# Swapping side chains on a nanobody against an HxlR family regulator

The nanobody covers a mostly helical surface of an HxlR family transcriptional regulator from Actinomycetes. Two helical stretches offer small and hydrophobic side chains among polar ones, and an adjoining loop adds charges of both signs.

Target: MDVPDQVSEALTTCRLRDVLDRVGDKWSVLIMALLGDGPRRYSDLRRSIDGISQRMLTLTLRSLERDGLVIRTVTPTTPPRVDYELTPVGHTLSKEVSSLIQWSERHREYIGMSRRSYDAR

Starting nanobody: EVQLVESGGGLVQPGGSLTLSCAASGFSFELYRMAWYRQAPGKKRELVAGVSIPGDTNYMDSVKGRFTISRDNAKNSVYLQMNSLRAEDTAVYYCAAKLFGRPGYDYWGQGTLVTVSS

This is the structural model for those sequences.
């Protein structure tokens, strides 16, 4: 297997779907919202997200880091300090996600009325 | 329908205390920064206190040590505890909400009047 085939496969098979999975994943959205004002410690994120398990937080952060949306920084203190923050690309995705949320909130009544009309058939 | 409904305003003597409440509905409250603004007659609206999505607080200088903002995501509510009230605190107080990733406040309440007078 050569390097061009691996890069081509990664670029074509998962880019759009990966983005859609992040937009549709509430843990990813909450993490992006919490990181919008700057870096946060792991323990701060866990405390701020009601109902998230430590496993789910770690897996979600790992996915965001793998996609280049979040960066993990270790400061060698005693004990070591681990911080997460949005990358510049992560901030651009956060802005797009926030626009989609506003669209949904603006049209909540219309969608609800449309559903009632459809369901009354 | 989005609503921010303030309550708890009233007439109070200098040195007194009030607690303002803001009940939110119709939006995903946990994704919003929350703030209290105030506007006195003849003056521009000014930020009094803010609370970020993870819970960090900020205050204007003149209210530090006297006012405390807090939020309760389970109740979709934000509060402003106001202690040691002064005549200069007299204003209409507004609750405001700002979605993450946005530059400006998206929703505002109708306001609640606080009058500090002897």
């Amino acid at each position: 297997m050569d390097v061009p085939d691996q890069v081509s496969e990664a670029l074509t098979t998962c880019r759009l779907r990966d983005v859609l999975d992040r937009v549709g994943d509430k843990w990813s959205v909450l993490i992006m919202a919490l990181l919008g004002d700057g870096p946060r410690r792991y323990s701060d994120l866990r405390r701020s997200i009601d109902g998230i398990s430590q496993r789910m937080l770690t897996l979600t952060l790992r996915s965001l880091e793998r996609d280049g949306l979040v960066i993990r920084t270790v400061t060698p203190t005693t004990p070591p300090r681990v911080d997460y923050e949005l990358t510049p690309v992560g901030h651009t995705l956060s802005k797009e996600v926030s626009s989609l949320i506003q669209w949904s909130e603006r049209h909540r009544e219309y969608i609800g009325m449309s559903r009632r009309s459809y369901d009354a058939r | 329908e989005v609503q921010l409904v303030e309550s708890g305003g009233g007439l109070v003597q200098p040195g007194g205390s009030l607690t303002l409440s803001c009940a939110a509905s119709g939006f995903s409250f946990e994704l919003y920064r929350m703030a209290w603004y105030r506007q006195a007659p003849g003056k521009k609206r000014e930020l009094v206190a803010g609370v970020s999505i993870p819970g960090d607080t900020n205050y204007m200088d003149s209210v530090k040590g006297r006012f405390t903002i807090s939020r309760d995501n389970a109740k979709n509510s934000v509060y402003l505890q106001m202690n040691s009230l002064r005549a200069e605190d007299t204003a209409v107080y507004y609750c405001a909400a700002k979605l993450f990733g946005r530059p400006g406040y998206d929703y505002w309440g109708q306001g609640t009047l606080v009058t500090v007078s002897s």

Every structure and binding change here is a model's prediction, not a measurement. Numbering runs sequentially along each chain, without an antibody scheme. Target residues are always labelled as such, and all others are the binder's. Each mutant is made from the incumbent, the best design so far, and compared with it.

## S52→N

S52 in CDR2 only grazes target D37. What happens with a longer amide here?

Result: The predicted effect is positive, and this mutant becomes the incumbent. N52 hydrogen-bonds to target D37, probably because it reaches farther than serine.

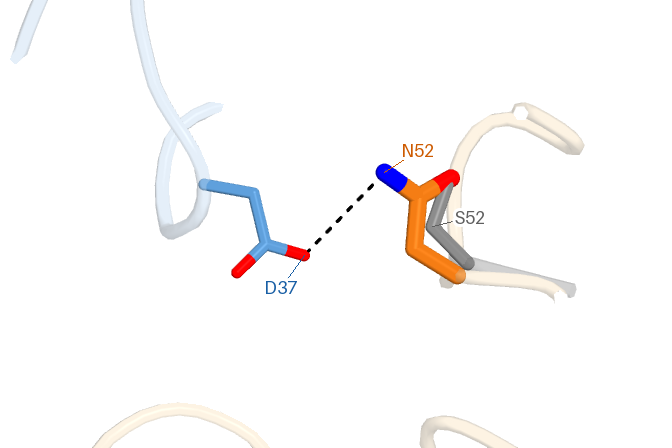
S52→N beside target D37, with the old side chain gray, the new one orange and target residues blue. Each close-up shows one of several predicted models, with close polar atoms joined by dashes; the description keeps to bonds found in a majority of the models.

## I53→V/G101→V

I53 in CDR2 rests against target A33 and L34, while G101 in CDR3 skims target S94, K95 and S98. How do two valines fare?

Result: This is a far poorer predicted binder and is discarded. V53 keeps its partners and V101 meets target S94 and K95. However, F100 loses its packing against target V29 and S98, and G26 its backbone bond to target R108. A branched residue at 101 may displace CDR3, though neither swap is tested alone.

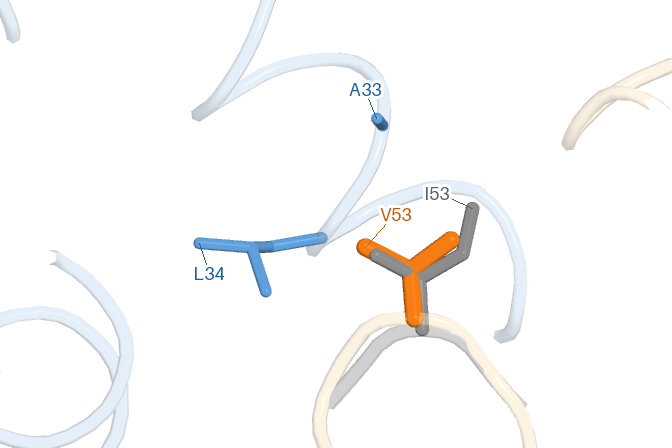
I53→V with target A33 and L34.

## N52→D/Y107→H

N52 bonds to target D37, and Y107 in CDR3 lightly contacts target Q102 and E105 in the incumbent. What do aspartate and histidine change?

Result: The predicted effect is negative, so the incumbent stays. D52 forms a salt bridge with target R40 in place of its old bond, and H107 remains peripheral. An acid near target D37 may cost more than the bridge returns, but histidine could also contribute.

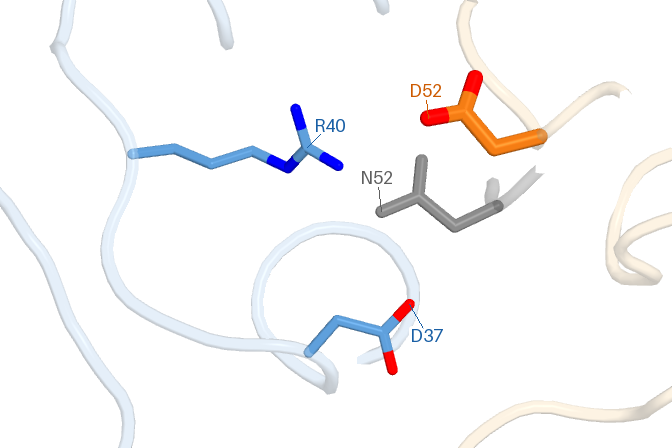
N52→D with target D37 and R40.

## E30→R/R102→Q

E30 in CDR1 has no stable partner. R102 in CDR3 lies against target S98 and Q102, hydrogen-bonding to the latter. What follows from redistributing charge?

Result: The mutant is a better predicted binder, and both swaps carry forward. R30 leans on target L30, while binder Q102 hydrogen-bonds to target S98 and Q102. Arginine's long stem, the compact amide or both may explain the gain.

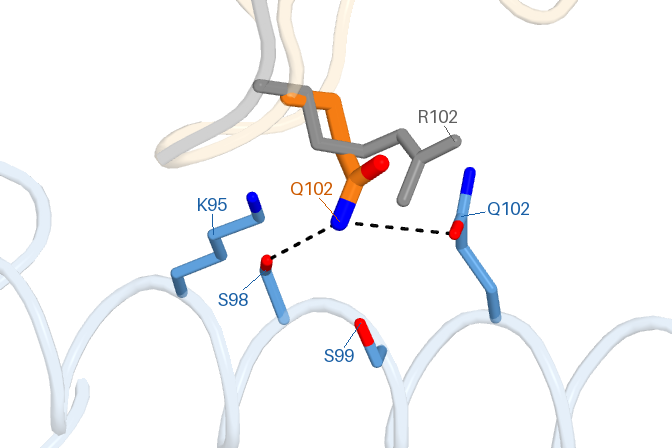
R102→Q among target K95, S98, S99 and Q102.

## G101→A

G101 now just brushes target K95 and S98. Does a methyl group matter?

Result: The predicted effect is neutral, and glycine stays. A101 contacts target S94 and K95, and binder Q102 settles against target S98. The contacts do not explain why this added packing brings no clear gain.

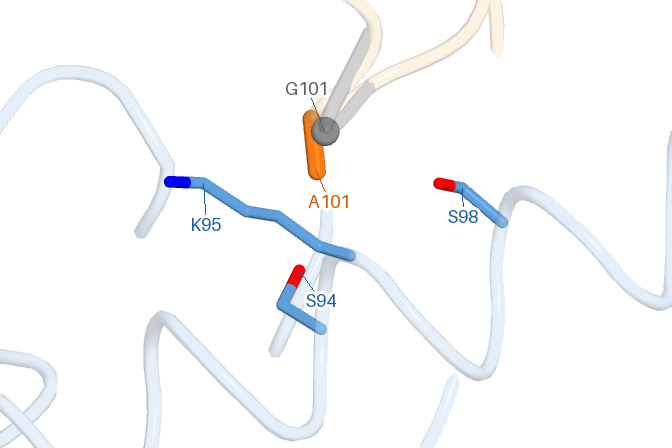
G101→A with target S94, K95 and S98.

## G101→A/D106→N

G101 still brushes the helix, and D106 in CDR3 hydrogen-bonds to target Q102. What if alanine arrives together with an acid-to-amide swap?

Result: Together their predicted effect is positive, giving a new incumbent. The packing seen with alanine alone returns, while N106 scarcely reaches target Q102. Since alanine alone is neutral, N106 appears to help in this setting, although its contacts do not show why.

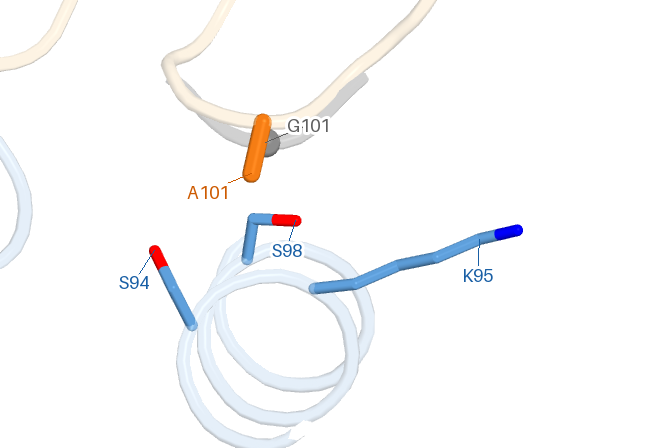
G101→A in the double mutant, with target S94, K95 and S98.

## N52→E

N52 hydrogen-bonds to target D37. How does glutamate compare?

Result: It makes a poorer predicted binder, so asparagine remains. E52 puts a negative charge close to target D37, and I53 loses contact with target A33. Repulsion is the likely cause, consistent with the aspartate mutant.

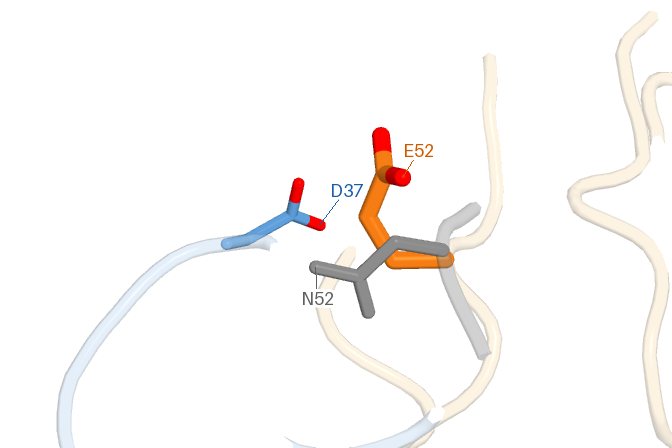
N52→E beside target D37.

## L99→I/N106→D

L99 in CDR3 sits against target S98, I101 and Q102, and N106 grazes the last of these. What comes of moving leucine's branch and restoring the acid?

Result: Predicted binding is about the same, and the incumbent holds. I99 keeps leucine's partners, D106 regains its hydrogen bond, and F100 reaches target V97. Binder Q102 leaves target Q102 and bonds to target S99 and the target K95 backbone. These exchanges may cancel out.

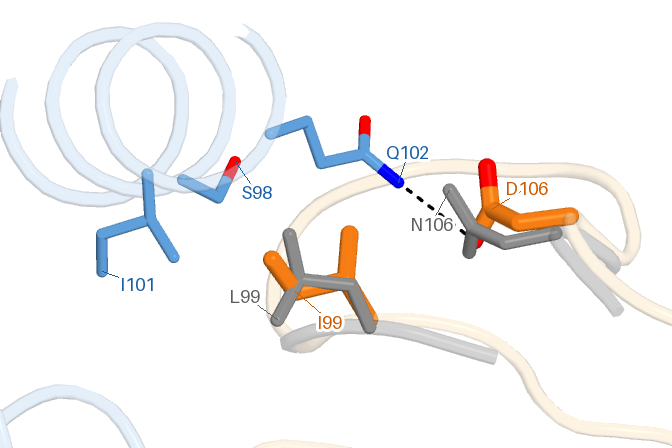
L99→I/N106→D with target S98, I101 and Q102.

## Y32→N/P54→L

Y32 in CDR1 lies against target E105 and hydrogen-bonds to it. P54 in CDR2 contacts target L34 and R40. What if the first shrinks and the second grows?

Result: The pair has a negative predicted effect and is dropped. N32 has no lasting contact, whereas L54 keeps proline's partners. Losing the hold on target E105 is a plausible cause, though losing proline's rigidity may matter too.

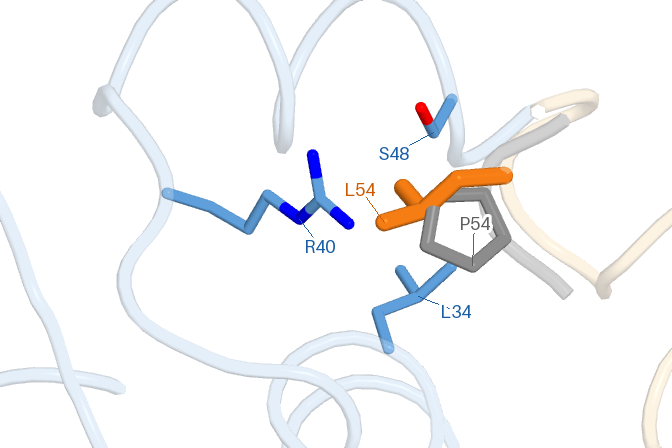
P54→L with target L34, R40 and S48.

## P54→Y/Q102→G

P54 rests on target L34 and R40, and binder Q102 bonds to target S98 and Q102. What happens when CDR2 gains an aromatic ring and CDR3 a glycine?

Result: The predicted effect is strongly negative, and neither swap is kept. Y54 leaves target L34, contacts target R40 and bonds to target D44. G102 cannot make glutamine's side-chain bonds, and the backbone bond to target S98 shifts from F100 to A101. Disruption in either loop could be responsible.

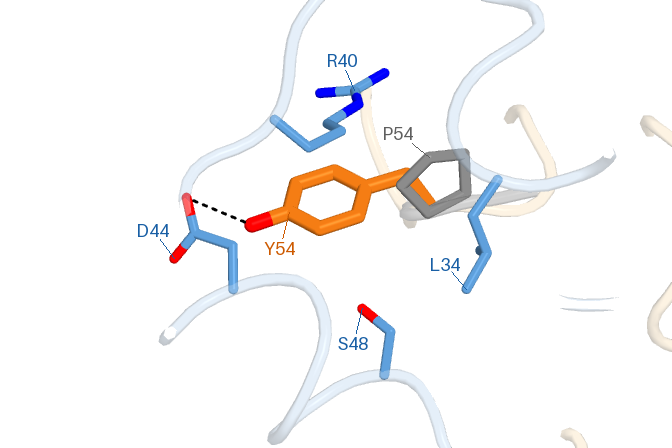
P54→Y with target L34, R40, D44 and S48.

## G104→D

G104 in CDR3 makes no consistent contact with the target. What does an acid do here?

Result: Predicted binding is essentially unchanged, as is the incumbent. D104 also finds no partner, which probably explains the tolerance.

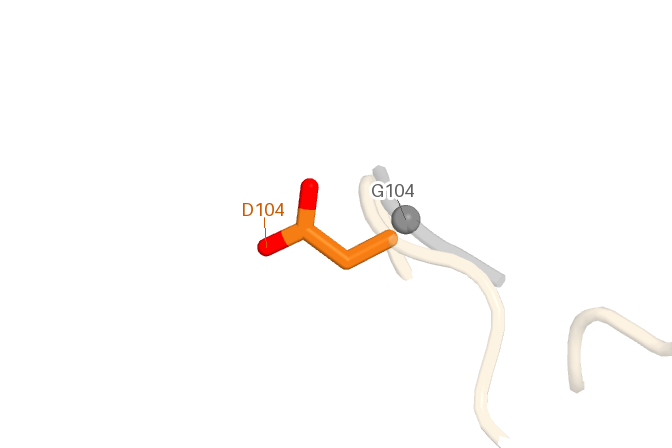
G104→D, with no target residue near enough to draw.

## F27→L/F100→P

F27 in CDR1 skirts target E105 and R108. F100 in CDR3 nestles among target V29, A33, S94, S98 and I101, its backbone bonded to target S98. How does replacing both phenylalanines turn out?

Result: A far poorer predicted binder emerges and is set aside. L27 stays marginal, while P100 touches only target G36. Proline lacks both the aromatic ring and a backbone NH, making it the likelier cause, though it is not tested alone.

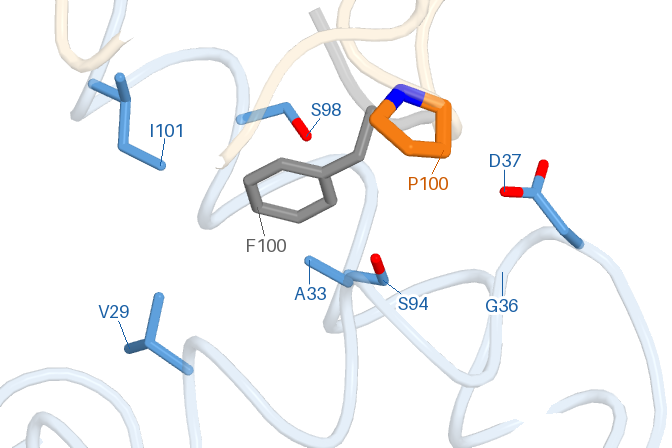
F100→P with target V29, A33, G36, D37, S94, S98 and I101.

## Y32→F/D56→E

Y32 bonds to target E105, and D56 in CDR2 forms a salt bridge with target R40. What do two conservative swaps bring?

Result: Their predicted effect is negative, so the incumbent stands. F32 keeps the packing but loses the bond. E56 preserves the bridge, while N52 loses its bond to target D37. Either missing hydrogen bond could account for the decline.

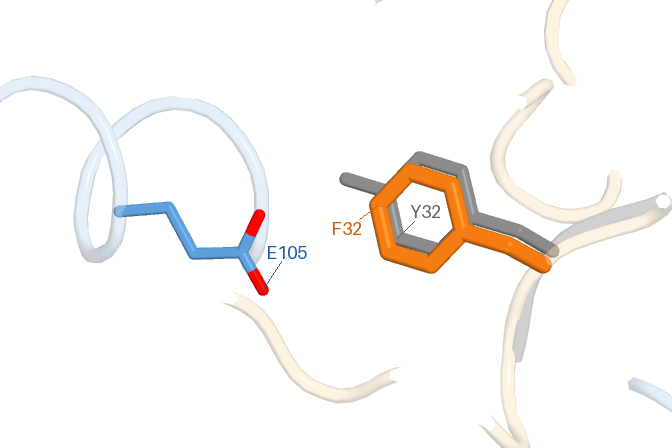
Y32→F beside target E105.

## I53→P/P54→N

I53 and P54 together cover target A33, L34 and R40. What if proline moves back one position and asparagine follows it?

Result: This mutant is a much poorer predicted binder and is not kept. Its placement on the target is too uncertain to read contacts from. Altered CDR2 shape and lost hydrophobic surface are possible reasons.

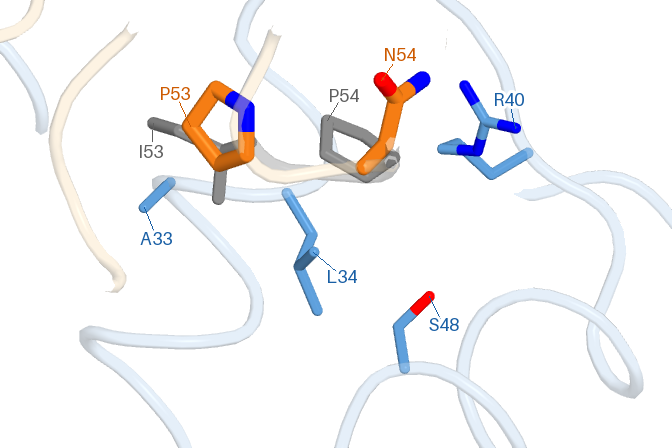
I53→P/P54→N laid onto the earlier design's pose, with target A33, L34, R40 and S48.

## R33→K

R33 in CDR1 forms a salt bridge with target D37. How does lysine compare?

Result: The predicted effect is negligible, and arginine stays. K33 makes the same bridge, suggesting that positive charge matters more here than shape.

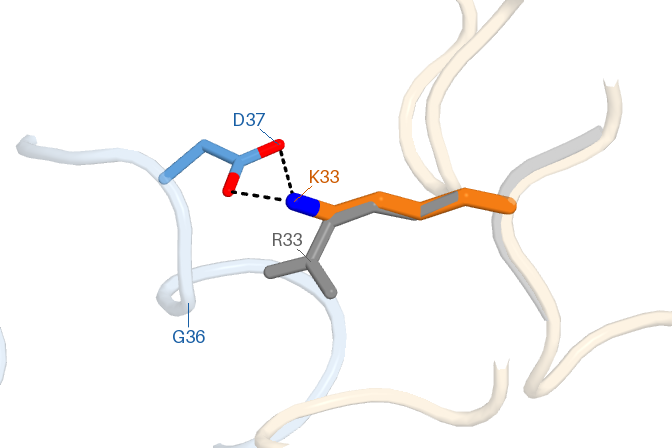
R33→K with target G36 and D37.

## Y32→F/F100→W

Y32 bonds to target E105, and F100 spans both helical stretches. What follows from exchanging each for another aromatic residue?

Result: The predicted effect is strongly negative, leaving the incumbent in place. F32 again loses its bond. W100 bonds to target S94 and reaches target V97 but leaves target V29, while I53, A101 and binder Q102 each lose some packing. The larger ring may crowd the interface, although its share is not isolated.

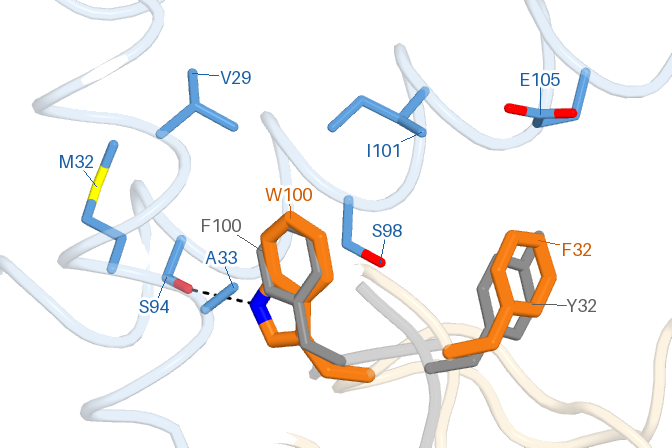
Y32→F/F100→W with target V29, M32, A33, S94, S98, I101 and E105.

## S52→N/E30→R/R102→Q/G101→A/D106→N

These swaps define the best design overall, a far better predicted binder than the start.

Final nanobody: EVQLVESGGGLVQPGGSLTLSCAASGFSFRLYRMAWYRQAPGKKRELVAGVNIPGDTNYMDSVKGRFTISRDNAKNSVYLQMNSLRAEDTAVYYCAAKLFAQPGYNYWGQGTLVTVSS

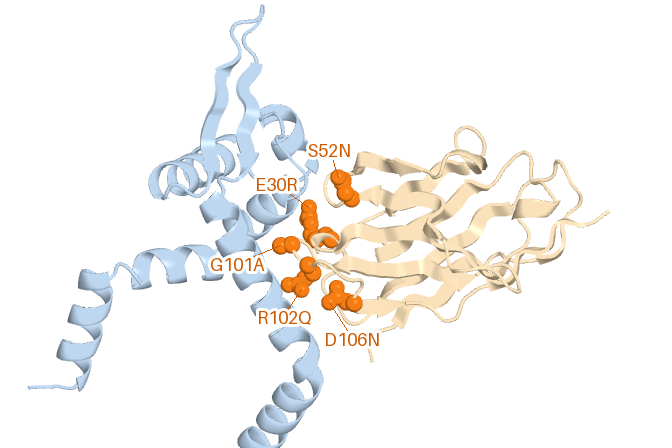
The final complex, with the target pale blue, the binder pale orange and side chains that differ from the start as orange spheres.

## What this target wants

The predictions favor a hydrophobic center, with F100 between the helices, leucine or isoleucine at 99, and I53 and P54 over target A33 and L34. Around it they favor matched polar partners: a neutral amide at 52 and a positive charge at 33 for target D37, an acid at 56 for target R40, and tyrosine at 32 for target E105. R30 with binder Q102, and A101 with N106, are favored as pairs.

They disfavor an acid at 52. More tentatively, because the evidence comes from paired swaps, they argue against proline or tryptophan at 100, valine at 101, glycine at 102, replacing I53 or P54, and removing the hydroxyl of Y32.